Side-chain changes in a minibinder against a phage tail protein

The binder covers a patch of a phage tail protein where short strands meet loops rich in glycine and serine. With so many small side chains, much of this surface is exposed backbone.

Target sequence: MAMTLPNGSTVFIATEMEAEKPFTGASNAAECVLTATAHGLQNGDYILVNSGWGDLNGCVFKVGDVQANTVKLIGIDTTNLTRFPAGSGGGTLSKIKTWQQLLQILEYSTSGGEQQYYDYAFMEDGISRQLPTTVSPTQISISLGDDPTLPGYQAAVKASRAGKQVPLRLNLKNGSVVVYNGYLSVNETPTTTMNEGMKIQASYAMNGRPNRYLG

Starting binder, 93 residues: GYWREKAELVRTYIETLRIALEKRLVQRNLYLIARAIFRAVGFPGEERLYREYERILERIKYASDDEARRLVRELVKILEEYLRYVEEKARHE

Backbone model:
Amino acid sequence: MAMTLPNGSTVFIATEMEAEKPFTGASNAAECVLTATAHGLQNGDYILVNSGWGDLNGCVFKVGDVQANTVKLIGIDTTNLTRFPAGSGGGTLSKIKTWQQLLQILEYSTSGGEQQYYDYAFMEDGISRQLPTTVSPTQISISLGDDPTLPGYQAAVKASRAGKQVPLRLNLKNGSVVVYNGYLSVNETPTTTMNEGMKIQASYAMNGRPNRYLG
Amino acid sequence: GYWREKAELVRTYIETLRIALEKRLVQRNLYLIARAIFRAVGFPGEERLYREYERILERIKYASDDEARRLVRELVKILEEYLRYVEEKARHE
């Protein structure tokens, strides 16, 4: 089932990342804390994590509660010792330095699972609550205007040609932010629909869990 | 200066590897950590240490957990030797 974005939402891809920095520990806690000496992060930074814990590996997180040698992964519960075996979470982190907006998005849709923000579902009962999502979209489809002078176009083509994972950030109109890691593929042959101008098609194959932050 | 900042970085990463050994981290964690340290240190001025570290890093990639821990102890020695070089350069800054 595909979903389309509401008007006013914006999409970014990462174009610069700091070099990997090691972290030696990841706590089993309601909000996971990474131990990383001299990490240099600030509250609100986004990081890509490679972890010995498979469920965190290759995923993007927002950080908070920054201390000199520790940093918290906002909203990430690691208390399940089967999923997060004690002592085995160490790895590396990389700060995302620069996000480049993709302008002239004509279409944006997700497919491959149930909706990630199906958190209203309480209306008929009058009970306001958030259902935990267990499904990530497996693919995002993006249609862009064919303007190769735009930095977002150039960044998308560069990421596609590199063949490496690139973080993607979705800012929803309501203030929510969703971050992903995955592979961007851009079809550089424009579609020649003259009534609506020329456009190019891109797809984004998600790798790992997305993370949503409420602003 | 440059060499003083490099010395601080190397000291930090020696301690990072020692903590990783103390926590008994396994091959996958050790490989990721050691690789990040390799790239960050870079070993300017000491190509022999660069190549020694790189060789050991490649062995960690395919090692058992116990072998990886032994190999990380060798990386600590390489970093300690490099620290002496960097500290000498920093004295002349």

All structures and shifts in binding described here are computed from modelled interfaces, and none is measured.

At the start, binder helix 1 rests Thr12 on target Thr37, Tyr13 and Thr16 on target Pro22, and Ile19 on target Thr24. In helix 2, Arg28 hydrogen-bonds to target Asn57, and Asn29 to the backbone of target Ser88 and Gly90. Binder Leu32 meets target Asn50 and Gly91, while Ile33 covers target Pro22, Thr24 and Gly91. Binder Ala36 lies against target Glu20, which forms salt bridges with binder Arg35 and Arg39. Every change below is in the binder, and each candidate is built on the best design so far.

1. Leu25Asn replaces a loop leucine that grazes target Thr24 and Gly87, and Glu46Asp alters a loop residue with no lasting target contact. By the model's account, the pair probably improves binding. Asn25 hydrogen-bonds to the backbone of target Thr24, and its main chain bonds to that of target Gly87. A small amide plausibly suits exposed backbone better than leucine does, although the changes are not tested apart. Both are kept.

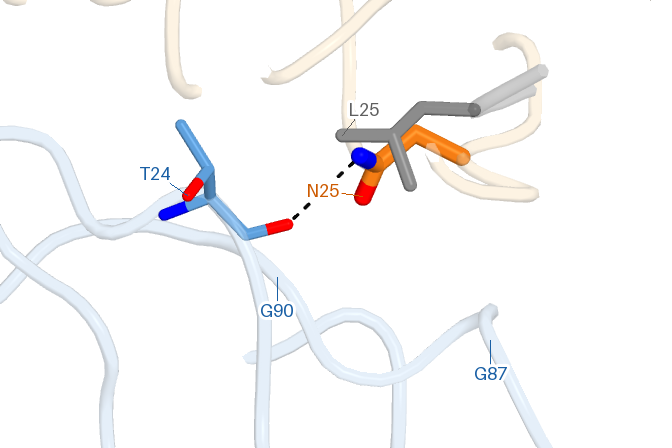
Leu25Asn is shown near target Thr24, Gly87 and Gly90, with the old side chain gray, the new one orange and target residues blue. Dashes in these pictures mark polar contacts in a single prediction; a bond that most other predictions lack is treated as absent in the text.

2. Ala20Ser, Arg28Tyr and Ile33Leu span both helices. Ala20 brushes target Thr24, Arg28 hydrogen-bonds to target Asn57 and the Ser51 backbone, and Ile33 rests on target Pro22 and Gly91. It would seem that these changes leave predicted affinity far lower. The model cannot place the variant reliably, so lost arginine bonds or a poorer fit at position 33 are only possible causes. None is kept.

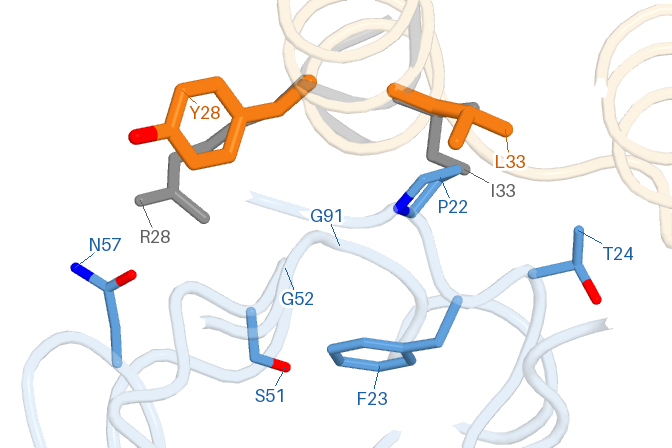
Arg28Tyr and Ile33Leu are overlaid on the earlier design's pose near target Pro22, Ser51, Asn57 and Gly91.

3. Asn25Ala removes the loop asparagine bonded to target Thr24 and Gly87, and Ile33Arg replaces the helix 2 contact with target Pro22 and Gly91. When these enter the binder, computed affinity falls steeply. No dependable complex emerges. Burying a charge against proline and losing the amide could each be costly, and both changes are dropped.

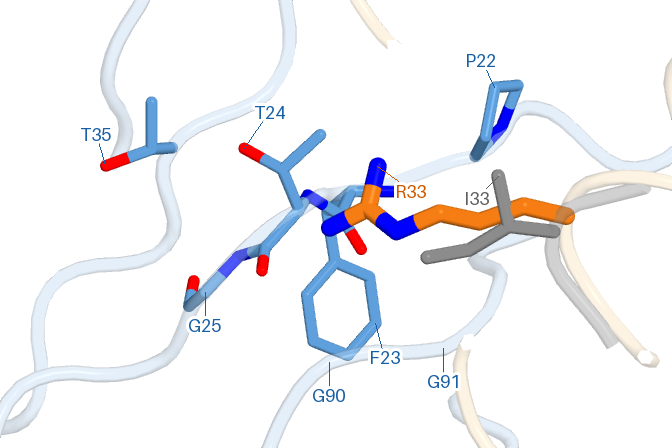
Ile33Arg is overlaid on the earlier design's pose near target Pro22, Phe23, Thr24 and Gly91.

4. Ile33Tyr enlarges the side chain over target Pro22 and Gly91, while Glu93Gln alters the binder's last residue, which has no stable target contact. Modelled binding by this variant surpasses that of the best design so far. Tyr33 spreads across target Pro22, Phe23, Thr24, Gly90 and Gly91 and hydrogen-bonds to the Phe23 backbone. This wider coverage may outweigh the contacts that binder Ile19 and Lys23 lose with target Thr24. Both changes carry forward.

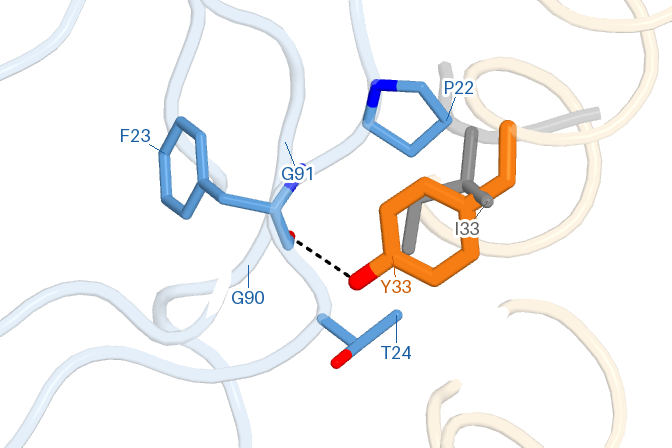
Ile33Tyr is shown with target Pro22, Phe23, Thr24, Gly90 and Gly91.

5. Arg28Leu and Arg39Met remove two charges from helix 2. At this stage Arg28 only skims target Asn50, Ser51, Gly52 and Asn57, and Arg39 just reaches target Glu20. The pair probably impairs modelled binding severely. Leu28 meets target Gly52, Met39 has no lasting partner, and binder Asn25 loses its bond to target Thr24. Even loosely held positive charges may suit these polar and acidic sites better than hydrophobic groups. Both arginines stay.

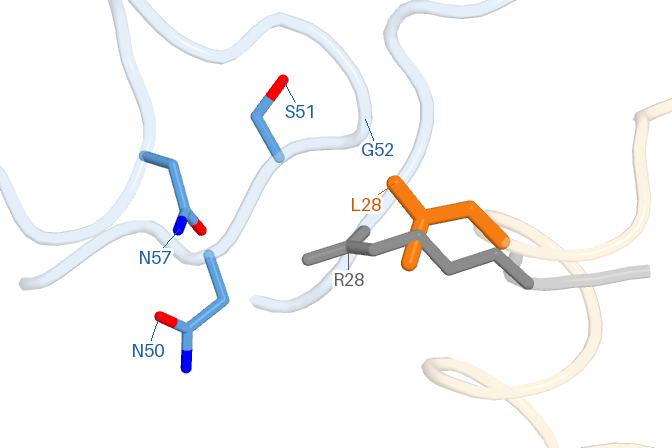
Arg28Leu is shown with target Asn50, Ser51, Gly52 and Asn57.

6. Val26Gly trims a loop residue with no regular target contact, and Asn29Ser shortens a helix 2 residue lying on target Gly90. It would seem that they leave predicted affinity about where it was. Ser29 adds a hydrogen bond to the target Gly90 backbone, and binder Leu32 settles against target Asn50, Ser51 and Gly91. Losses elsewhere, including the bond from binder Asn25 to target Thr24, may cancel these gains. Neither change is adopted.

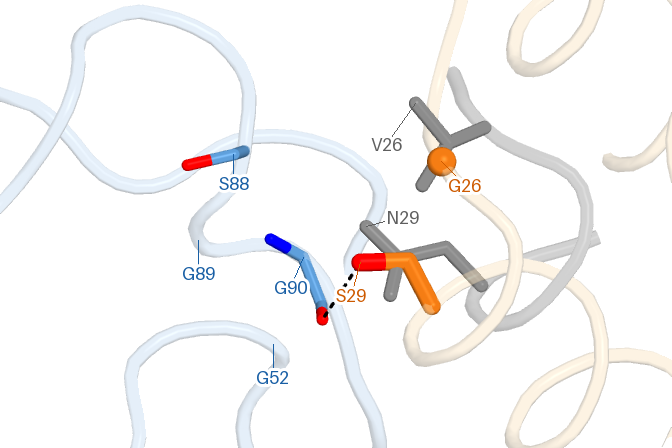
Asn29Ser and Val26Gly are shown with target Gly52, Ser88, Gly89 and Gly90.

7. Lys23Leu replaces a loop lysine that lightly touches target Thr24 and Thr35, and Val26Gly again removes the noncontacting valine. With both in the binder, expected affinity falls sharply. Leu23 only grazes target Thr24, binder Asn25 loses its bond to that residue, and binder Ala36 and Ile37 leave target Pro22. The loop may sit less well in this setting, but the contacts do not explain so large a drop. The candidate is set aside.

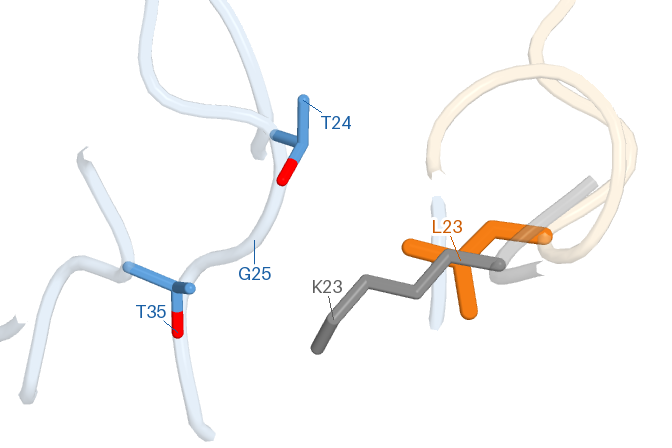
Lys23Leu is shown with target Thr24, Gly25 and Thr35.

8. Thr16Gln and Tyr33Gln alter one residue on each helix, both touching target Pro22, with the tyrosine also bonded to target Phe23. Predicted binding by this variant trails far behind that of the best design so far. Its placement is uncertain, but flexible polar side chains would plausibly cover a proline ring poorly. Neither is retained.

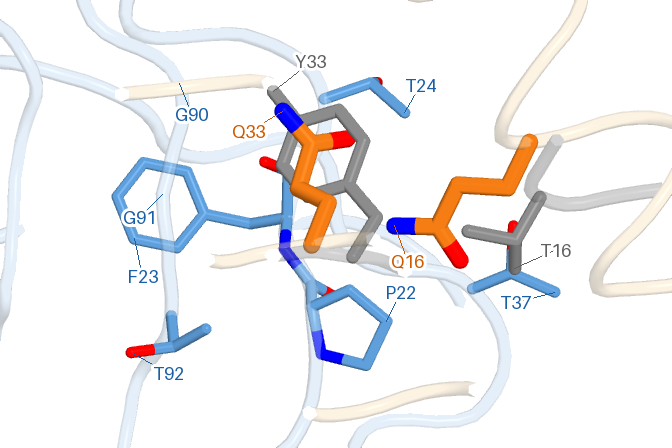
Tyr33Gln and Thr16Gln are overlaid on the earlier design's pose near target Pro22, Phe23, Thr37 and Gly91.

9. Leu32Arg and Tyr33Trp enlarge neighbours on helix 2. Leu32 skims target Asn50, Gly91 and Thr92, and Tyr33 spans the target surface from Pro22 to Gly91. The pair probably weakens computed binding greatly. Arg32 bonds to the target backbone at Ser51, and Trp33 at Phe23 and Gly91. However, binder Ala36 and Ile37 lose target Pro22, and binder Asn25 loses its bond to target Thr24. The added bulk may unseat the surrounding interface, and both changes are discarded.

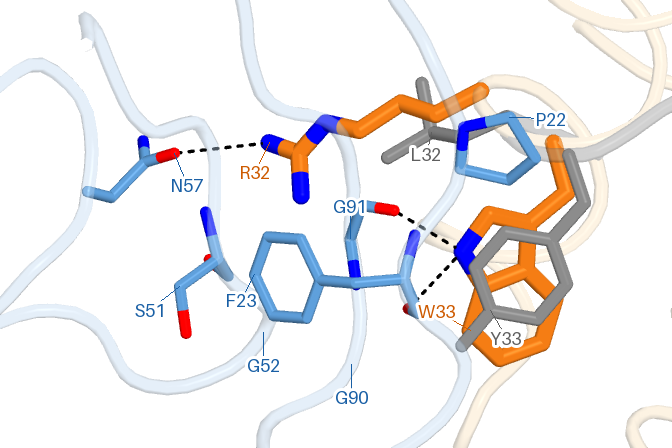
Tyr33Trp and Leu32Arg are shown with target Pro22, Phe23, Ser51 and Gly91.

10. Asn29Thr, Tyr33Thr and Ile37Met run along one face of helix 2, where Asn29 touches target Gly90, Ile37 touches target Pro22, and Tyr33 touches both. It would seem that they leave modelled affinity much lower. No reliable arrangement is found. Threonine may be too small for position 33, though the other changes could contribute. None carries forward.

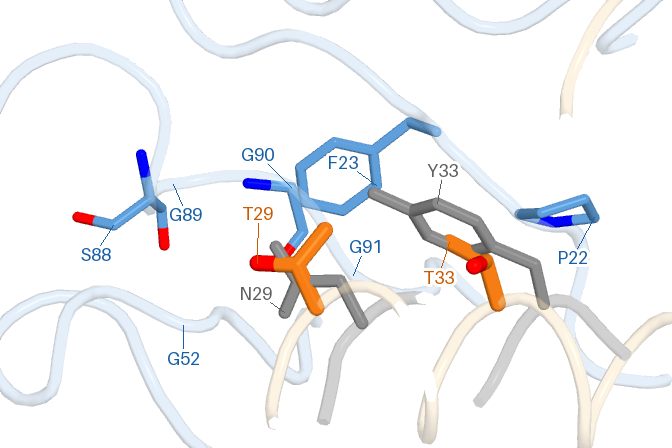
Tyr33Thr and Asn29Thr are overlaid on the earlier design's pose near target Pro22, Ser88, Gly90 and Gly91.

11. Lys23Arg alters the loop residue brushing target Thr24 and Thr35, and Ile37His replaces a helix 2 contact with target Pro22. When these go into the binder, predicted affinity drops heavily. The model yields no trustworthy contacts to inspect. A polar ring may fit poorly beside the proline, but the arginine cannot be excluded as a cause. Both are dropped.

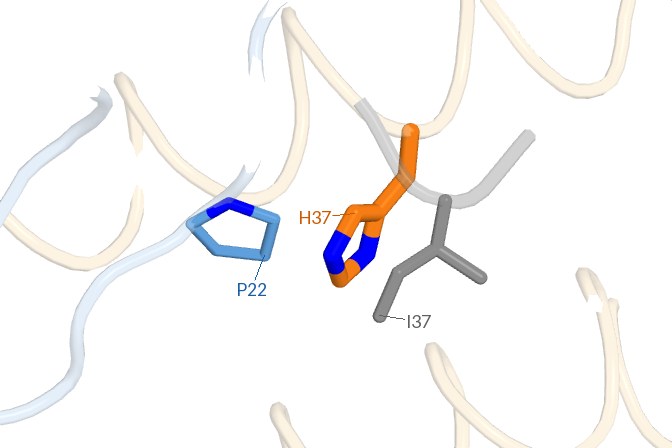
Ile37His is overlaid on the earlier design's pose beside target Pro22.

12. Lys23Leu, Asn29Ser and Tyr33Ile replace, respectively, a faint contact with target Thr24 and Thr35, a contact with target Gly90, and the ring bonded to target Phe23. Computed binding by this variant exceeds that of the best design so far. Ser29 hydrogen-bonds to the target backbone at Gly52, Ser88 and Gly90, and Ile33 covers target Pro22, Gly90 and Gly91. Binder Leu23 and Ile19 rest on target Thr24, and binder Asn25 gains a bond to target Gly90. The smaller residue at 33 may let the serine and leucine seat more closely than in candidates 6 and 7. All three are kept.

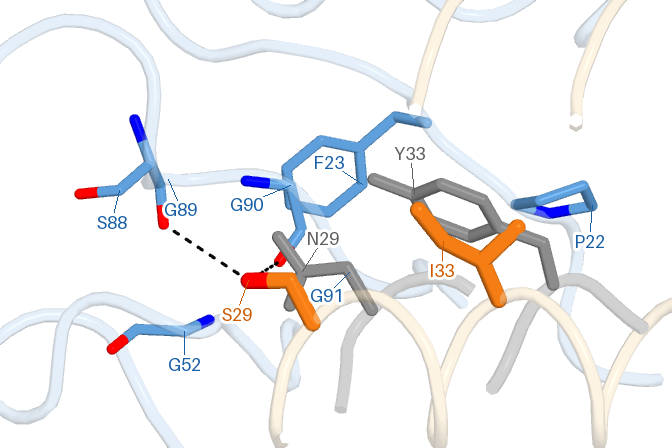
Tyr33Ile and Asn29Ser are shown with target Pro22, Gly52, Ser88, Gly90 and Gly91.

13. Ile33Thr and Ala36Val alter helix 2, where Ile33 covers target Pro22, Gly90 and Gly91 and Ala36 meets target Glu20. The pair probably impairs predicted binding by a wide margin. Thr33 holds only the proline, while Val36 reaches target Glu20, Lys21 and Thr92. Binder Ile19 and Leu23 come away from target Thr24. Reduced hydrophobic cover at 33, crowding at 36, or both may be responsible. Neither is kept.

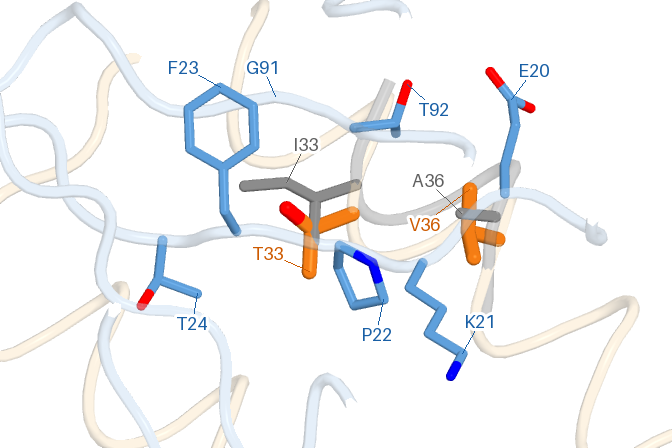
Ile33Thr and Ala36Val are shown with target Glu20, Lys21, Pro22, Gly91 and Thr92.

14. Leu17Phe alters a helix 1 residue without lasting target contact, Val26Gly removes a loop side chain now resting on target Ser88, and Arg28Lys replaces the arginine bonded to target Asn57. It would seem that they leave predicted affinity higher. Lys28 lies against target Gly52, while Phe17 and Gly26 make no regular target contact. Binder Arg24 now touches target Gly87 and shares a main-chain hydrogen bond with it. Glycine may let the loop approach while lysine preserves the charge, though no single change is isolated. All three are adopted.

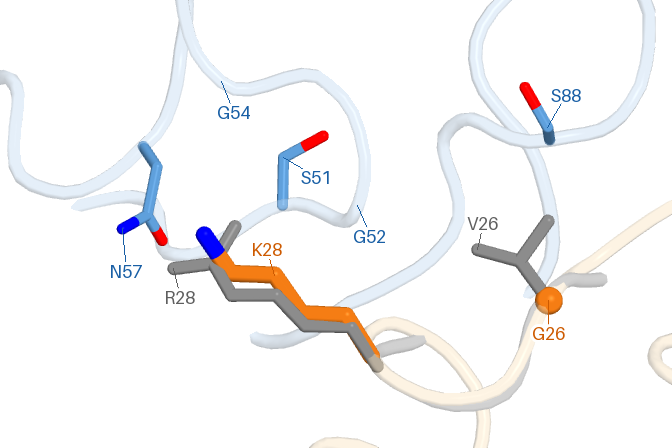
Arg28Lys and Val26Gly are shown with target Ser51, Gly52, Asn57 and Ser88.

15. Thr16Leu, Ile33Tyr and Ala36Arg enlarge three helical residues. Thr16 touches target Pro22 and Thr24, Ile33 covers target Pro22, Gly90 and Gly91, and Ala36 meets target Glu20. With all three in the binder, modelled affinity falls a long way. No convincing complex is predicted. Since candidate 4 accommodates tyrosine, the cause may be the other changes, their combined bulk or the altered surroundings. None is retained.

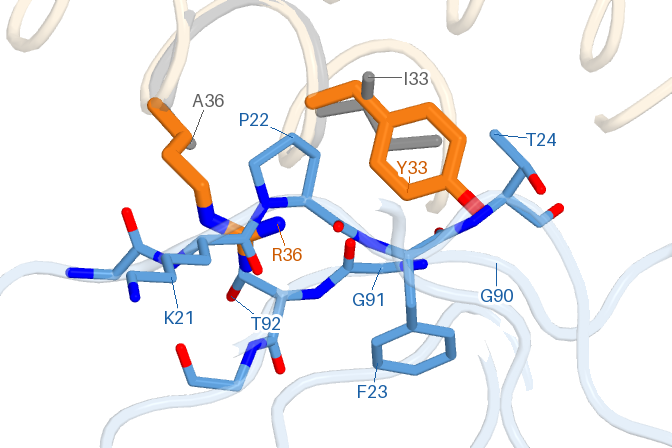
Ile33Tyr and Ala36Arg are overlaid on the earlier design's pose near target Glu20, Pro22, Phe23 and Gly91.

The best design overall is candidate 14, which has a confidently modelled interface and is predicted to bind far better than the start. It carries Leu17Phe, Lys23Leu, Leu25Asn, Val26Gly, Arg28Lys, Asn29Ser, Glu46Asp and Glu93Gln, with isoleucine restored at position 33.

Final sequence: GYWREKAELVRTYIETFRIALELRNGQKSLYLIARAIFRAVGFPGDERLYREYERILERIKYASDDEARRLVRELVKILEEYLRYVEEKARHQ

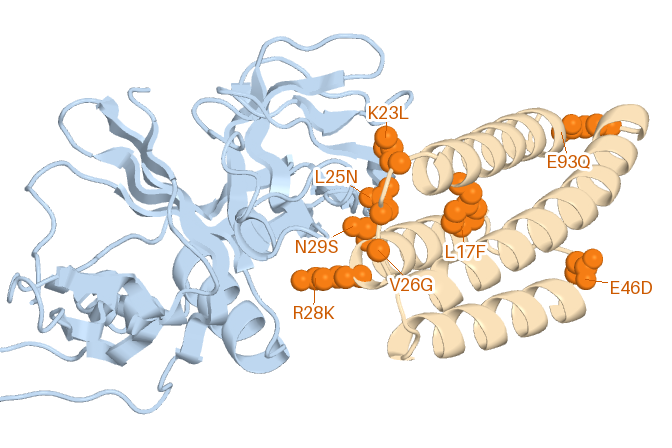
The whole final complex is shown with the target pale blue, the binder pale orange and side chains that differ from the start as orange spheres.

Against this target, the predictions favor small polar side chains that bond to exposed backbone: binder Asn25 for target Thr24, Gly87 and Gly90, and binder Ser29 for target Gly52, Ser88 and Gly90. Beside these they favor close, mostly hydrophobic cover, with binder Tyr13, Thr16 and Ile33 on target Pro22, Ile19 and Leu23 on target Thr24, and Leu32 on target Asn50, Ser51 and Gly91. Position 33 takes isoleucine or, in one setting, tyrosine. The favored designs also keep a positive residue at 28, isoleucine at 37, and a small Ala36 with Arg35 and Arg39 around target Glu20.

The predictions disfavor candidates with threonine, glutamine, arginine or even leucine at 33, extra bulk at several interface positions together, or hydrophobic replacements for the helix 2 charges. These preferences are inferred from grouped changes and depend on context: Lys23Leu with Val26Gly sharply lowers predicted affinity in candidate 7, yet both belong to the final design.